# Fitting a nanobody to a bacterial alpha/beta hydrolase

The surface this nanobody covers on its target, a bacterial alpha/beta hydrolase, is built mostly from helices and adjoining loops. It mixes aromatic and aliphatic side chains with acidic residues and histidines. All structures and binding effects described here come from computation, and none is an experimental measurement.

Target sequence: MALLDCIPIVEHLERITPEFATQWWHWFFFAQPETPERVILADPDSWYRGDPEAMGTRNHAEWREAMRSPRVVRAMLEDYRAGLIVDRADEEADRAAGRRLTQPLLVLWSTRDDLEQLFGDPLLIWRDWALDARGHGIDSGHHLAEEAPGELTRALVDFLS

Starting nanobody sequence: EVQLVESGGGVVQPGGSLRLSCVASRIPVRFSPNAWYRQTPGNQRDWLATIITPLFILYADSVKGRFTVSRDNAKNTVYLQMNSLRPEDTALYYCRDQPYLYWGQGTLVTVSS

Here is the predicted structure of the unmutated complex.
């Protein structure tokens, strides 16, 4: 299992800072009941415009119809909230029981981005959650795949092969 | 900002199958819709499919019935299962998290006759 620029949800929430809350504000907004649905449905194009050039007129019209459907938008946000709540609860239960991932885990992150600065060494954090965690920081800014594609690809290929 | 990294491309015979993977960074894949695109030489990127939730998946007509999108939240990965591949499916394949504007490097699929 490979993970890029992330730590467990519980570890994010236990390490909240003003910087995290500002930069990752959508975590808290989409977690609210009802309000995100109303805001998105009031102006879906500002939130989920899609890609009209790559989709073409017919496909983009279908996308816009979906993002204007209260049922679709609610289902999308319920999936978001269930992931956040259920995954958090599962992580808390696993930690309380001393259960850790048994699959090999590859953890990669940008050394010049905010993850390590905000939360500390991601590999050390993941070692509390996995029996076989390995990985390293990649000398990259915010966009790992654009700034260090060779090192990222090599690490993923070596791990997944 | 979310980044998606594609893998699983390769060379396959017509009628064959491949499964592409798209690993997300920073944010869980279930937090927003995820899409697959492809690009052939000299052409614009074409949209293939979008998963909004497991219950609401949109497909372009050109791939409907042959391609299937799925998501594994535990692995933070979106998959494109490609079956009954044809030479015209030869392309560079990309995943993208909507509504974000960034594109990864892509993974090359070659269907050789």
């Amino acid at each position: 299992m490979a993970l890029l620029d992330c730590i467990p949800i519980v570890e994010h929430l236990e390490r909240i800072t003003p910087e995290f809350a500002t930069q990752w504000w959508h975590w808290f907004f989409f977690a609210q009941p009802e309000t995100p649905e109303r805001v998105i449905l009031a102006d879906p194009d500002s939130w989920y415009r899609g890609d009209p050039e790559a989709m073409g007129t017919r496909n983009h019209a279908e996308w816009r119809e979906a993002m204007r459907s209260p049922r679709v938008v609610r289902a999308m946000l319920e999936d978001y909230r269930a992931g956040l709540i259920v995954d958090r609860a599962d992580e808390e239960a696993d930690r309380a029981a001393g259960r850790r991932l048994t699959q090999p885990l590859l953890v990669l992150w940008s050394t010049r981005d905010d993850l390590e600065q905000l939360f500390g060494d991601p590999l050390l954090i993941w070692r509390d959650w996995a029996l076989d965690a390995r990985g390293h920081g990649i000398d990259s800014g915010h966009h790992l795949a654009e700034e260090a594609p060779g090192e990222l690809t090599r690490a993923l290929v070596d791990f997944l092969s | 900002e979310v980044q998606l990294v594609e893998s699983g491309g390769g060379v396959v015979q017509p009628g064959g199958s491949l499964r592409l993977s798209c690993v997300a960074s920073r944010i869980p894949v279930r937090f927003s819709p995820n899409a697959w695109y492809r690009q052939t030489p000299g052409n614009q990127r074409d949209w293939l499919a979008t998963i909004i939730t497991p219950l609401f998946i949109l497909y372009a007509d050109s791939v409907k019935g042959r391609f299937t999108v799925s998501r594994d939240n535990a692995k933070n990965t979106v998959y494109l299962q490609m079956n009954s591949l044809r030479p015209e499916d030869t392309a560079l394949y990309y995943c993208r998290d909507q509504p974000y504007l960034y594109w990864g490097q892509g993974t090359l699929v070659t269907v050789s006759s």

Residues are numbered sequentially along each chain, without an antibody numbering scheme. Every swap is in the binder. Each variant is built on, and compared with, the best design so far, called the working design.

## Arg26 to Tyr and Pro33 to Leu

Q: What happens when CDR1 takes Tyr in place of Arg26 and Leu in place of Pro33?

A: Predicted binding is reduced. Arg26 forms salt bridges with the target's Asp113 and Asp114, pairs its backbone with Leu4 and Asp5, and packs against Asp5, Trp24 and His142. Neutral Tyr keeps only the packing on Asp5. Leu33, like Pro, touches the target's Tyr48, Trp63 and Met76. The lost charge pairing is a plausible cause, though the swaps are not tested separately. Neither is kept.

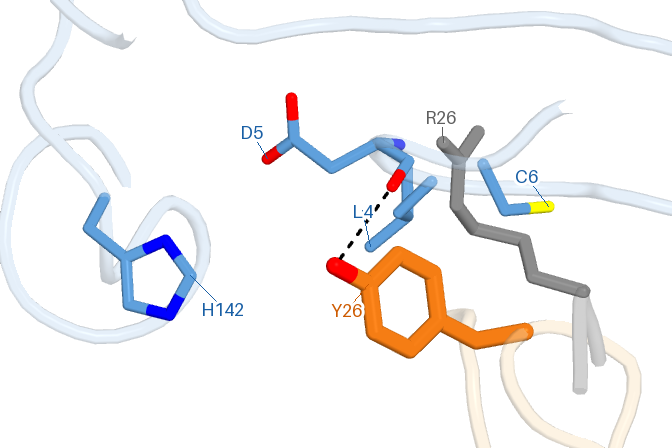
Arg26 to Tyr near target Leu4, Asp5 and His142, with the old binder laid onto the new pose, the old side chain gray, the new one orange and target residues blue. These views use one predicted model apiece and draw its polar contacts as dashes; some don't hold up in repeat predictions, and the text doesn't count them.

## Thr53 to Arg

Q: How does the design fare with Arg replacing Thr53 in CDR2?

A: It comes out behind in the prediction, and Thr stays. Thr53 rests against the target's Ala75 and Met76. The model cannot place the Arg variant reliably, so its contacts are unknown. A long, charged side chain may be hard to fit against this helix.

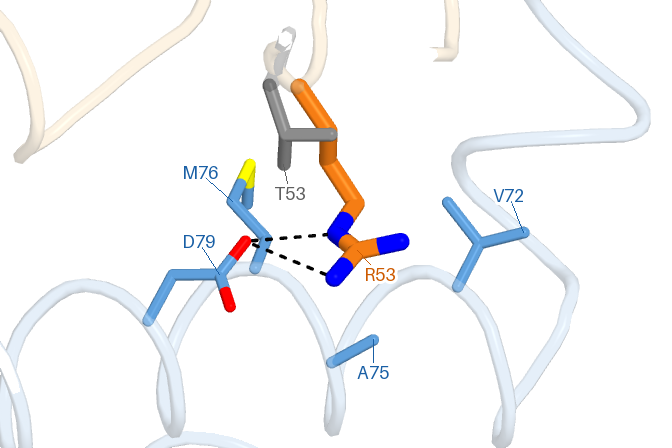
Thr53 to Arg, with target Val72, Ala75, Met76 and Asp79.

## Arg30 to Lys and Phe31 to Leu

Q: What follows from swapping Arg30 to Lys and Phe31 to Leu in CDR1?

A: The pair is predicted to weaken binding greatly and is dropped. Arg30 makes a salt bridge and a hydrogen bond with the target's Asp79 and touches Gly83, while Phe31 lies against Trp27, Tyr80 and Leu84. No dependable structure emerges for the variant. Losing an aromatic ring among aromatic neighbours could be costly, but Lys may share the blame.

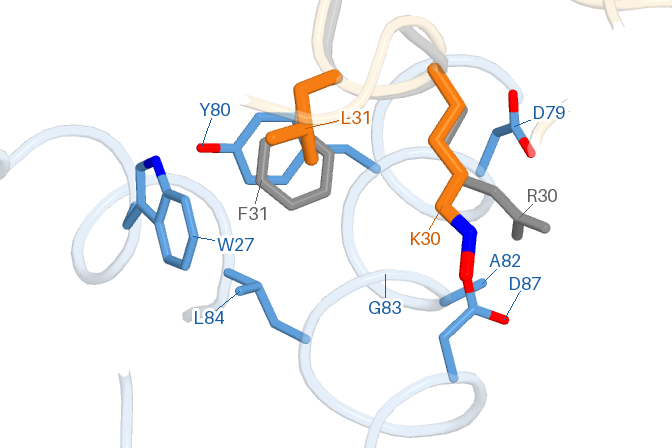
Arg30 to Lys and Phe31 to Leu, with target Trp27, Asp79, Tyr80, Gly83 and Leu84.

## Phe56 to Ile and Gln98 to Pro

Q: What is the effect of Phe56 to Ile in CDR2 together with Gln98 to Pro in CDR3?

A: Predicted binding is sharply reduced, so both swaps are discarded. Phe56 covers the target's Arg71, Val72 and Ala75, and Gln98 touches Trp63. The variant's position on the target is uncertain. Ile lacks a broad, flat face and Pro restricts the backbone, so either could be responsible.

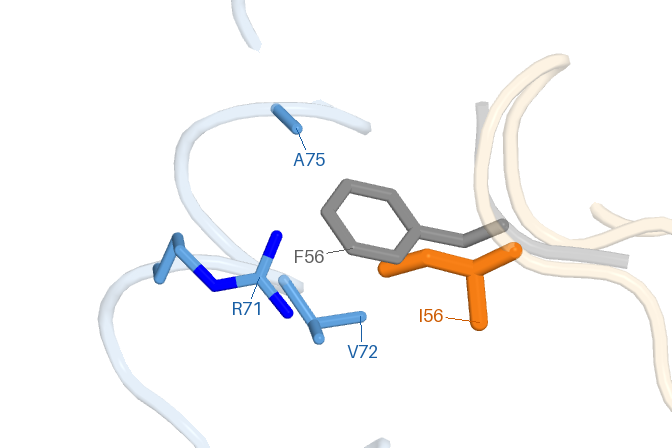
Phe56 to Ile, with target Arg71, Val72 and Ala75.

## Arg30 to Trp and Leu58 to Tyr

Q: What do Arg30 to Trp in CDR1 and Leu58 to Tyr in CDR2 do together?

A: They are predicted to strengthen binding, and this variant becomes the working design. Trp30 gives up the salt bridge to the target's Asp79 but spreads over Ile9, Tyr80, Gly83, Leu84 and Asp87, also hydrogen bonding to Asp87. Indole suits such a patch, offering a wide nonpolar face and an NH donor. Position 58 shifts from the target's Glu62 and Trp63 to Ala66, and the binder's Phe31 trades target Leu84 for His26. Trp30 shows the richer contacts, but the gain belongs to the pair.

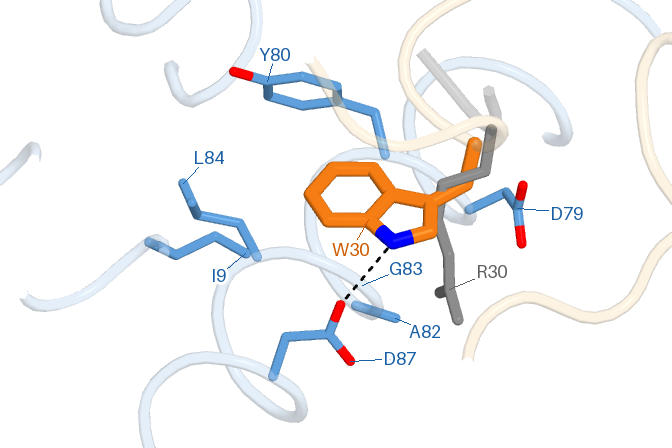
Arg30 to Trp, with target Ile9, Asp79, Tyr80, Gly83, Leu84 and Asp87.

## Phe31 to Trp

Q: How does the neighbouring position respond when Phe31 becomes Trp?

A: This variant falls far behind in the prediction, and Phe is retained. Phe31 sits among the target's His26, Trp27 and Tyr80, whereas the Trp variant has no trustworthy placement. Together with the earlier Leu variant, this suggests a site shaped for a phenyl ring, although only Trp is tested alone.

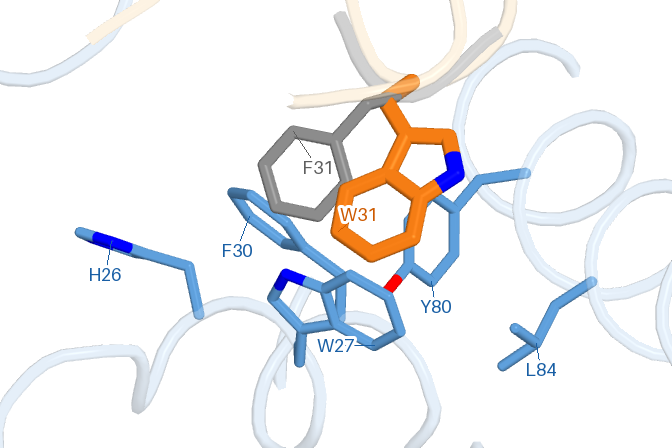
Phe31 to Trp, with target His26, Trp27, Phe30, Tyr80 and Leu84.

## Thr53 to Asn

Q: What does swapping Thr53 to Asn do?

A: It is predicted to weaken binding and is not adopted. Thr53 now contacts the target's Ala75 and Asp79. Asn keeps these contacts and adds a hydrogen bond to the Ala75 backbone. Elsewhere, the binder's Gln3 loses hydrogen bonds to the backbone of target His142 and Ala145. The local contacts do not explain the decline, but the Arg and Asn results both fit a preference for compact, branched Thr.

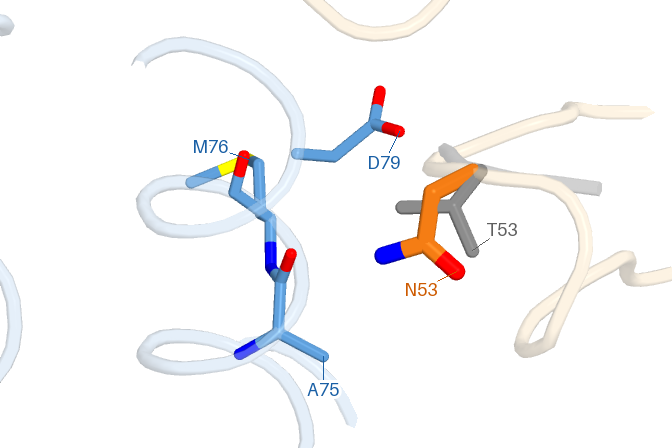
Thr53 to Asn, with target Ala75, Met76 and Asp79.

## Pro99 to Leu

Q: What comes of replacing Pro99 with Leu in CDR3?

A: Predicted binding is improved, and Leu99 joins the working design. Pro99 only grazes the target's Trp47 and Tyr48, while Leu reaches His26, Phe30 and Tyr48. The binder's adjacent Tyr100 gains packing on target Trp24 and a hydrogen bond to His26, although the binder's Arg26 loses its backbone pairing with target Leu4. Leu probably fills space among the rings, and removing Pro may also let the loop settle closer.

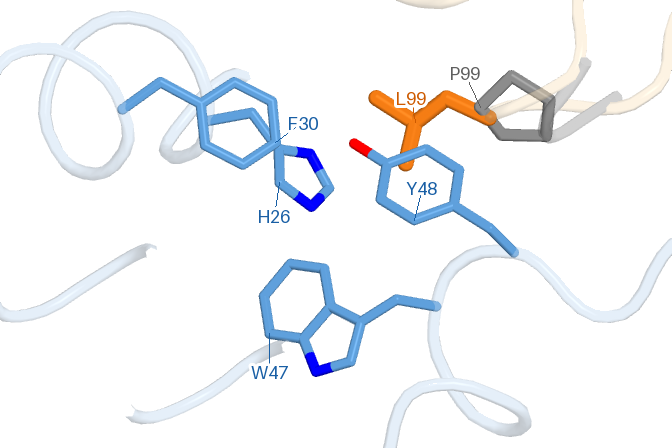
Pro99 to Leu, with target His26, Phe30, Trp47 and Tyr48.

## Tyr102 to Arg

Q: How does Arg compare with Tyr102 in CDR3?

A: Arg comes out ahead in the prediction and is carried forward. Tyr102 packs against the target's His143, whereas Arg hydrogen bonds to it. The backbone of the binder's Glu1 also gains a hydrogen bond to target Asp113. A flexible donor seems to suit this polar region better than a ring, though small shifts elsewhere may contribute.

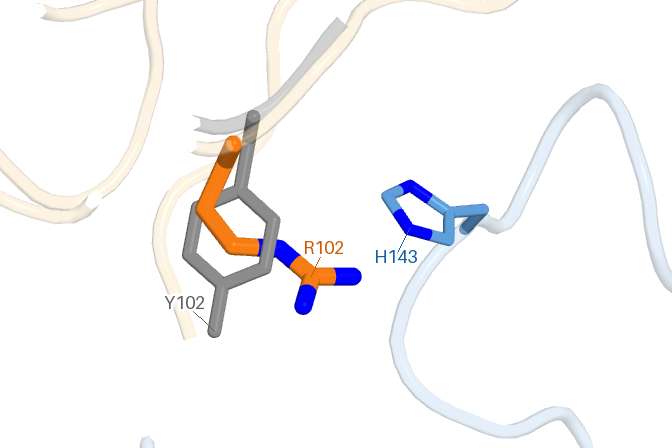
Tyr102 to Arg, with target His143.

## Arg26 to Lys and Pro33 to Val

Q: What results from Arg26 to Lys combined with Pro33 to Val?

A: The combination is predicted to weaken binding severely and is set aside. Lys26 preserves the salt bridges to the target's Asp113 and Asp114 and the packing on Asp5 and Trp24, losing Leu115 but gaining a backbone bond to Asp5. Val33 keeps target Tyr48 and loses Met76. These modest changes do not account for so large a drop. Keeping the charge at 26 is not enough here, and the backbone shape set by Pro33 may matter.

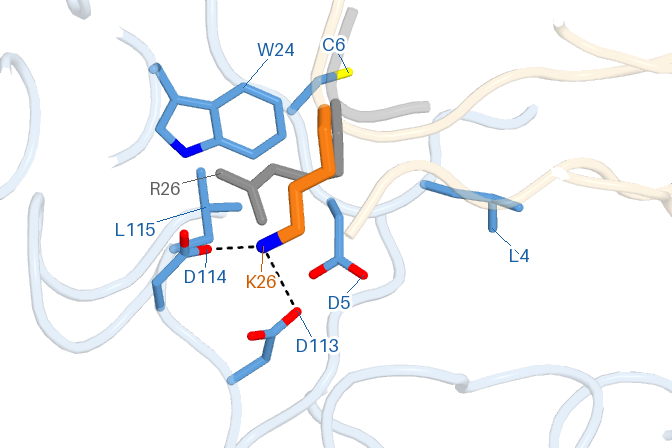
Arg26 to Lys, with target Asp5, Trp24, Asp113, Asp114 and Leu115.

## Ile27 to Tyr and Pro28 to Trp

Q: What happens when Ile27 becomes Tyr and Pro28 becomes Trp in CDR1?

A: Predicted binding is much reduced, and the working design stands. Ile27 leans on the target's Trp24, but Tyr finds no lasting partner. Trp28 touches the same target residues as Pro, Ile9 and Trp27. The extra bulk thus reaches nothing new, and the loop may miss the rigidity of Pro, though neither swap is isolated.

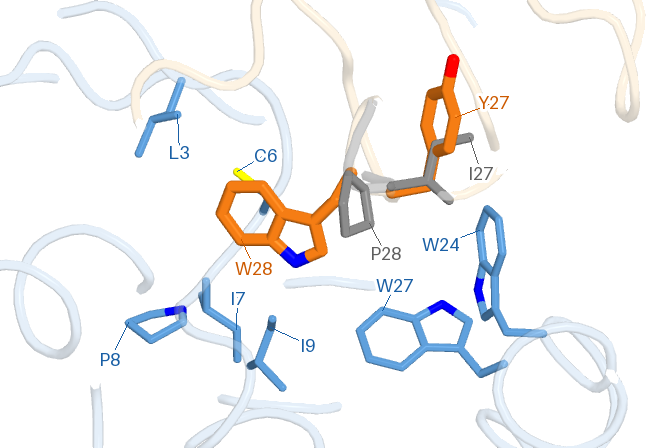
Ile27 to Tyr and Pro28 to Trp, with target Ile9, Trp24 and Trp27.

## Phe56 to Tyr and Tyr58 to Asp

Q: How does CDR2 respond to Phe56 to Tyr and Tyr58 to Asp?

A: The variant lands far behind in the prediction and is not kept. Tyr56 holds on to the target's Val72 but loses Arg71 and Ala75. Tyr58, by now packed against target Glu62 and Ala66, gives way to an Asp whose negative charge sits close to Glu62. Repulsion and lost packing are both likely contributors.

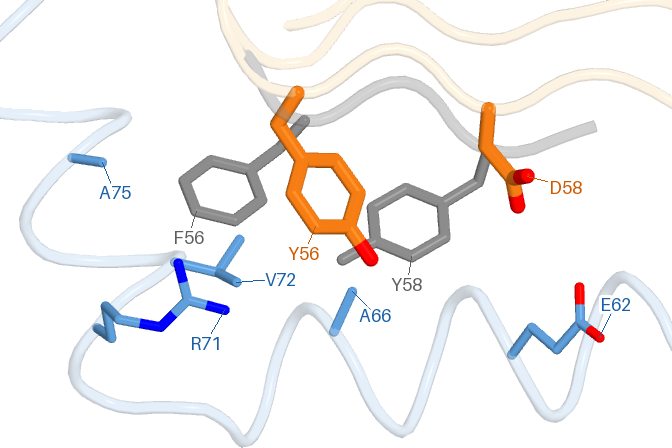
Phe56 to Tyr and Tyr58 to Asp, with target Glu62, Ala66, Arg71, Val72 and Ala75.

## Ile52 to Thr and Tyr100 to Leu

Q: What is the result of Ile52 to Thr in CDR2 with Tyr100 to Leu in CDR3?

A: Predicted binding drops steeply, and neither swap goes forward. Ile52 nestles among the target's Trp63, Met67 and Met76, while the smaller, more polar Thr reaches only Trp63. Leu100 lacks Tyr's hydroxyl and merely brushes target His26, giving up both the hydrogen bond to it and the packing on Trp24. Either loss could drive the result.

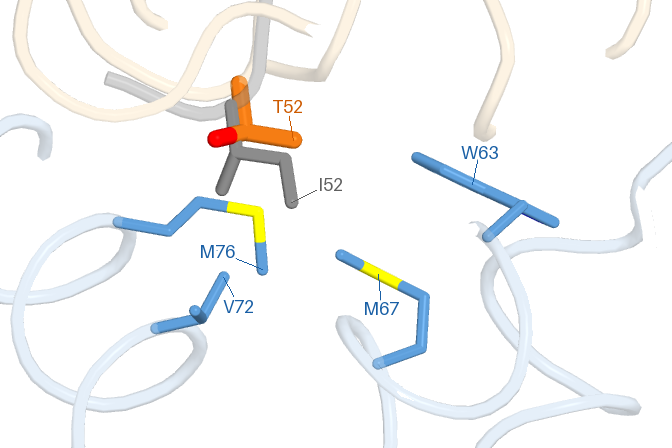
Ile52 to Thr, with target Trp63, Met67, Val72 and Met76.

## Pro33 to Ala

Q: What does Pro33 to Ala do on its own?

A: It is predicted to weaken binding greatly, so Pro remains. Pro33 lies against the target's Tyr48 and Met76, and the model finds no reliable arrangement with Ala. This variant isolates position 33. Since the earlier Leu variant trails despite keeping the contacts, Pro may supply loop shape as well as packing, though that variant also alters position 26.

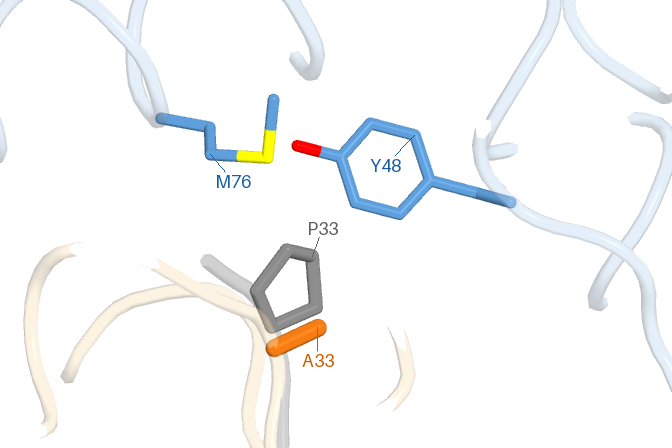
Pro33 to Ala, with target Tyr48 and Met76.

## Tyr59 to Arg

Q: What is the effect of Tyr59 to Arg in CDR2?

A: Predicted binding is essentially unchanged, and Tyr stays. Tyr59 only skims the target's Asn59 and Glu62, and Arg makes no persistent contact. The position appears too peripheral for the added charge to matter.

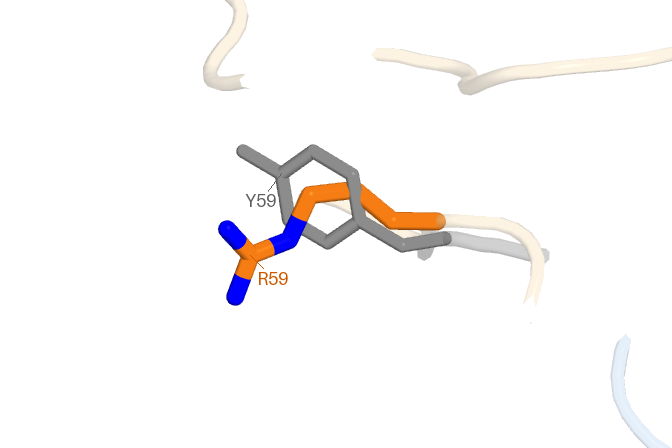
Tyr59 to Arg, with no target residue close enough to be drawn.

## The resulting design

The best design overall carries Arg30 to Trp, Leu58 to Tyr, Pro99 to Leu and Tyr102 to Arg. It comes out far ahead of the start in the prediction, with a confidently modelled interface.

Its sequence: EVQLVESGGGVVQPGGSLRLSCVASRIPVWFSPNAWYRQTPGNQRDWLATIITPLFIYYADSVKGRFTVSRDNAKNTVYLQMNSLRPEDTALYYCRDQLYLRWGQGTLVTVSS

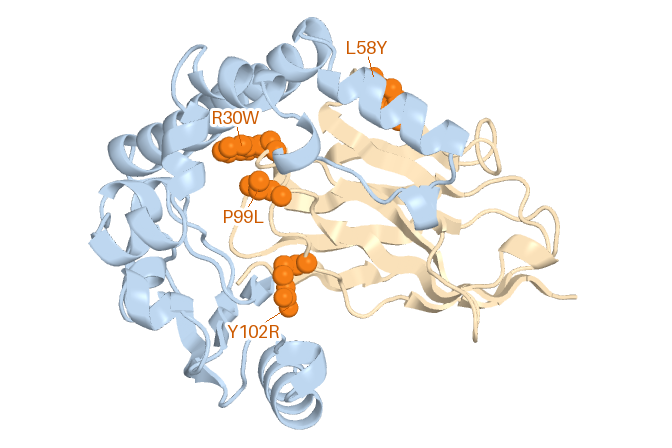
The whole final complex, with the target pale blue, the binder pale orange and side chains that differ from the start as orange spheres.

## What this target wants from a binder

The predictions favor well-fitted nonpolar side chains over the target's helices. In CDR1, that means Trp30 across the target's Tyr80, Leu84 and Asp87, Phe31 among His26, Trp27 and Tyr80, and Pro33 against Tyr48 and Met76. In CDR3, it means Leu99 beside the target's Phe30 and Tyr48. In CDR2, compact Thr53 is preferred. Nonpolar Ile52 and aromatic Phe56 and Tyr58 also appear suitable, as do Ile27, Pro28 and Tyr100 in the other loops, though these and Trp30 are judged only from paired swaps.

Along the polar region, the predictions favor Arg102 as a hydrogen bond partner for the target's His143 and are consistent with keeping Arg26 beside Asp113 and Asp114. They argue against enlarging the binder's Phe31, replacing Pro33, or putting Arg or Asn at 53. An acid near the target's Glu62 and bulk that reaches no new surface also look best avoided.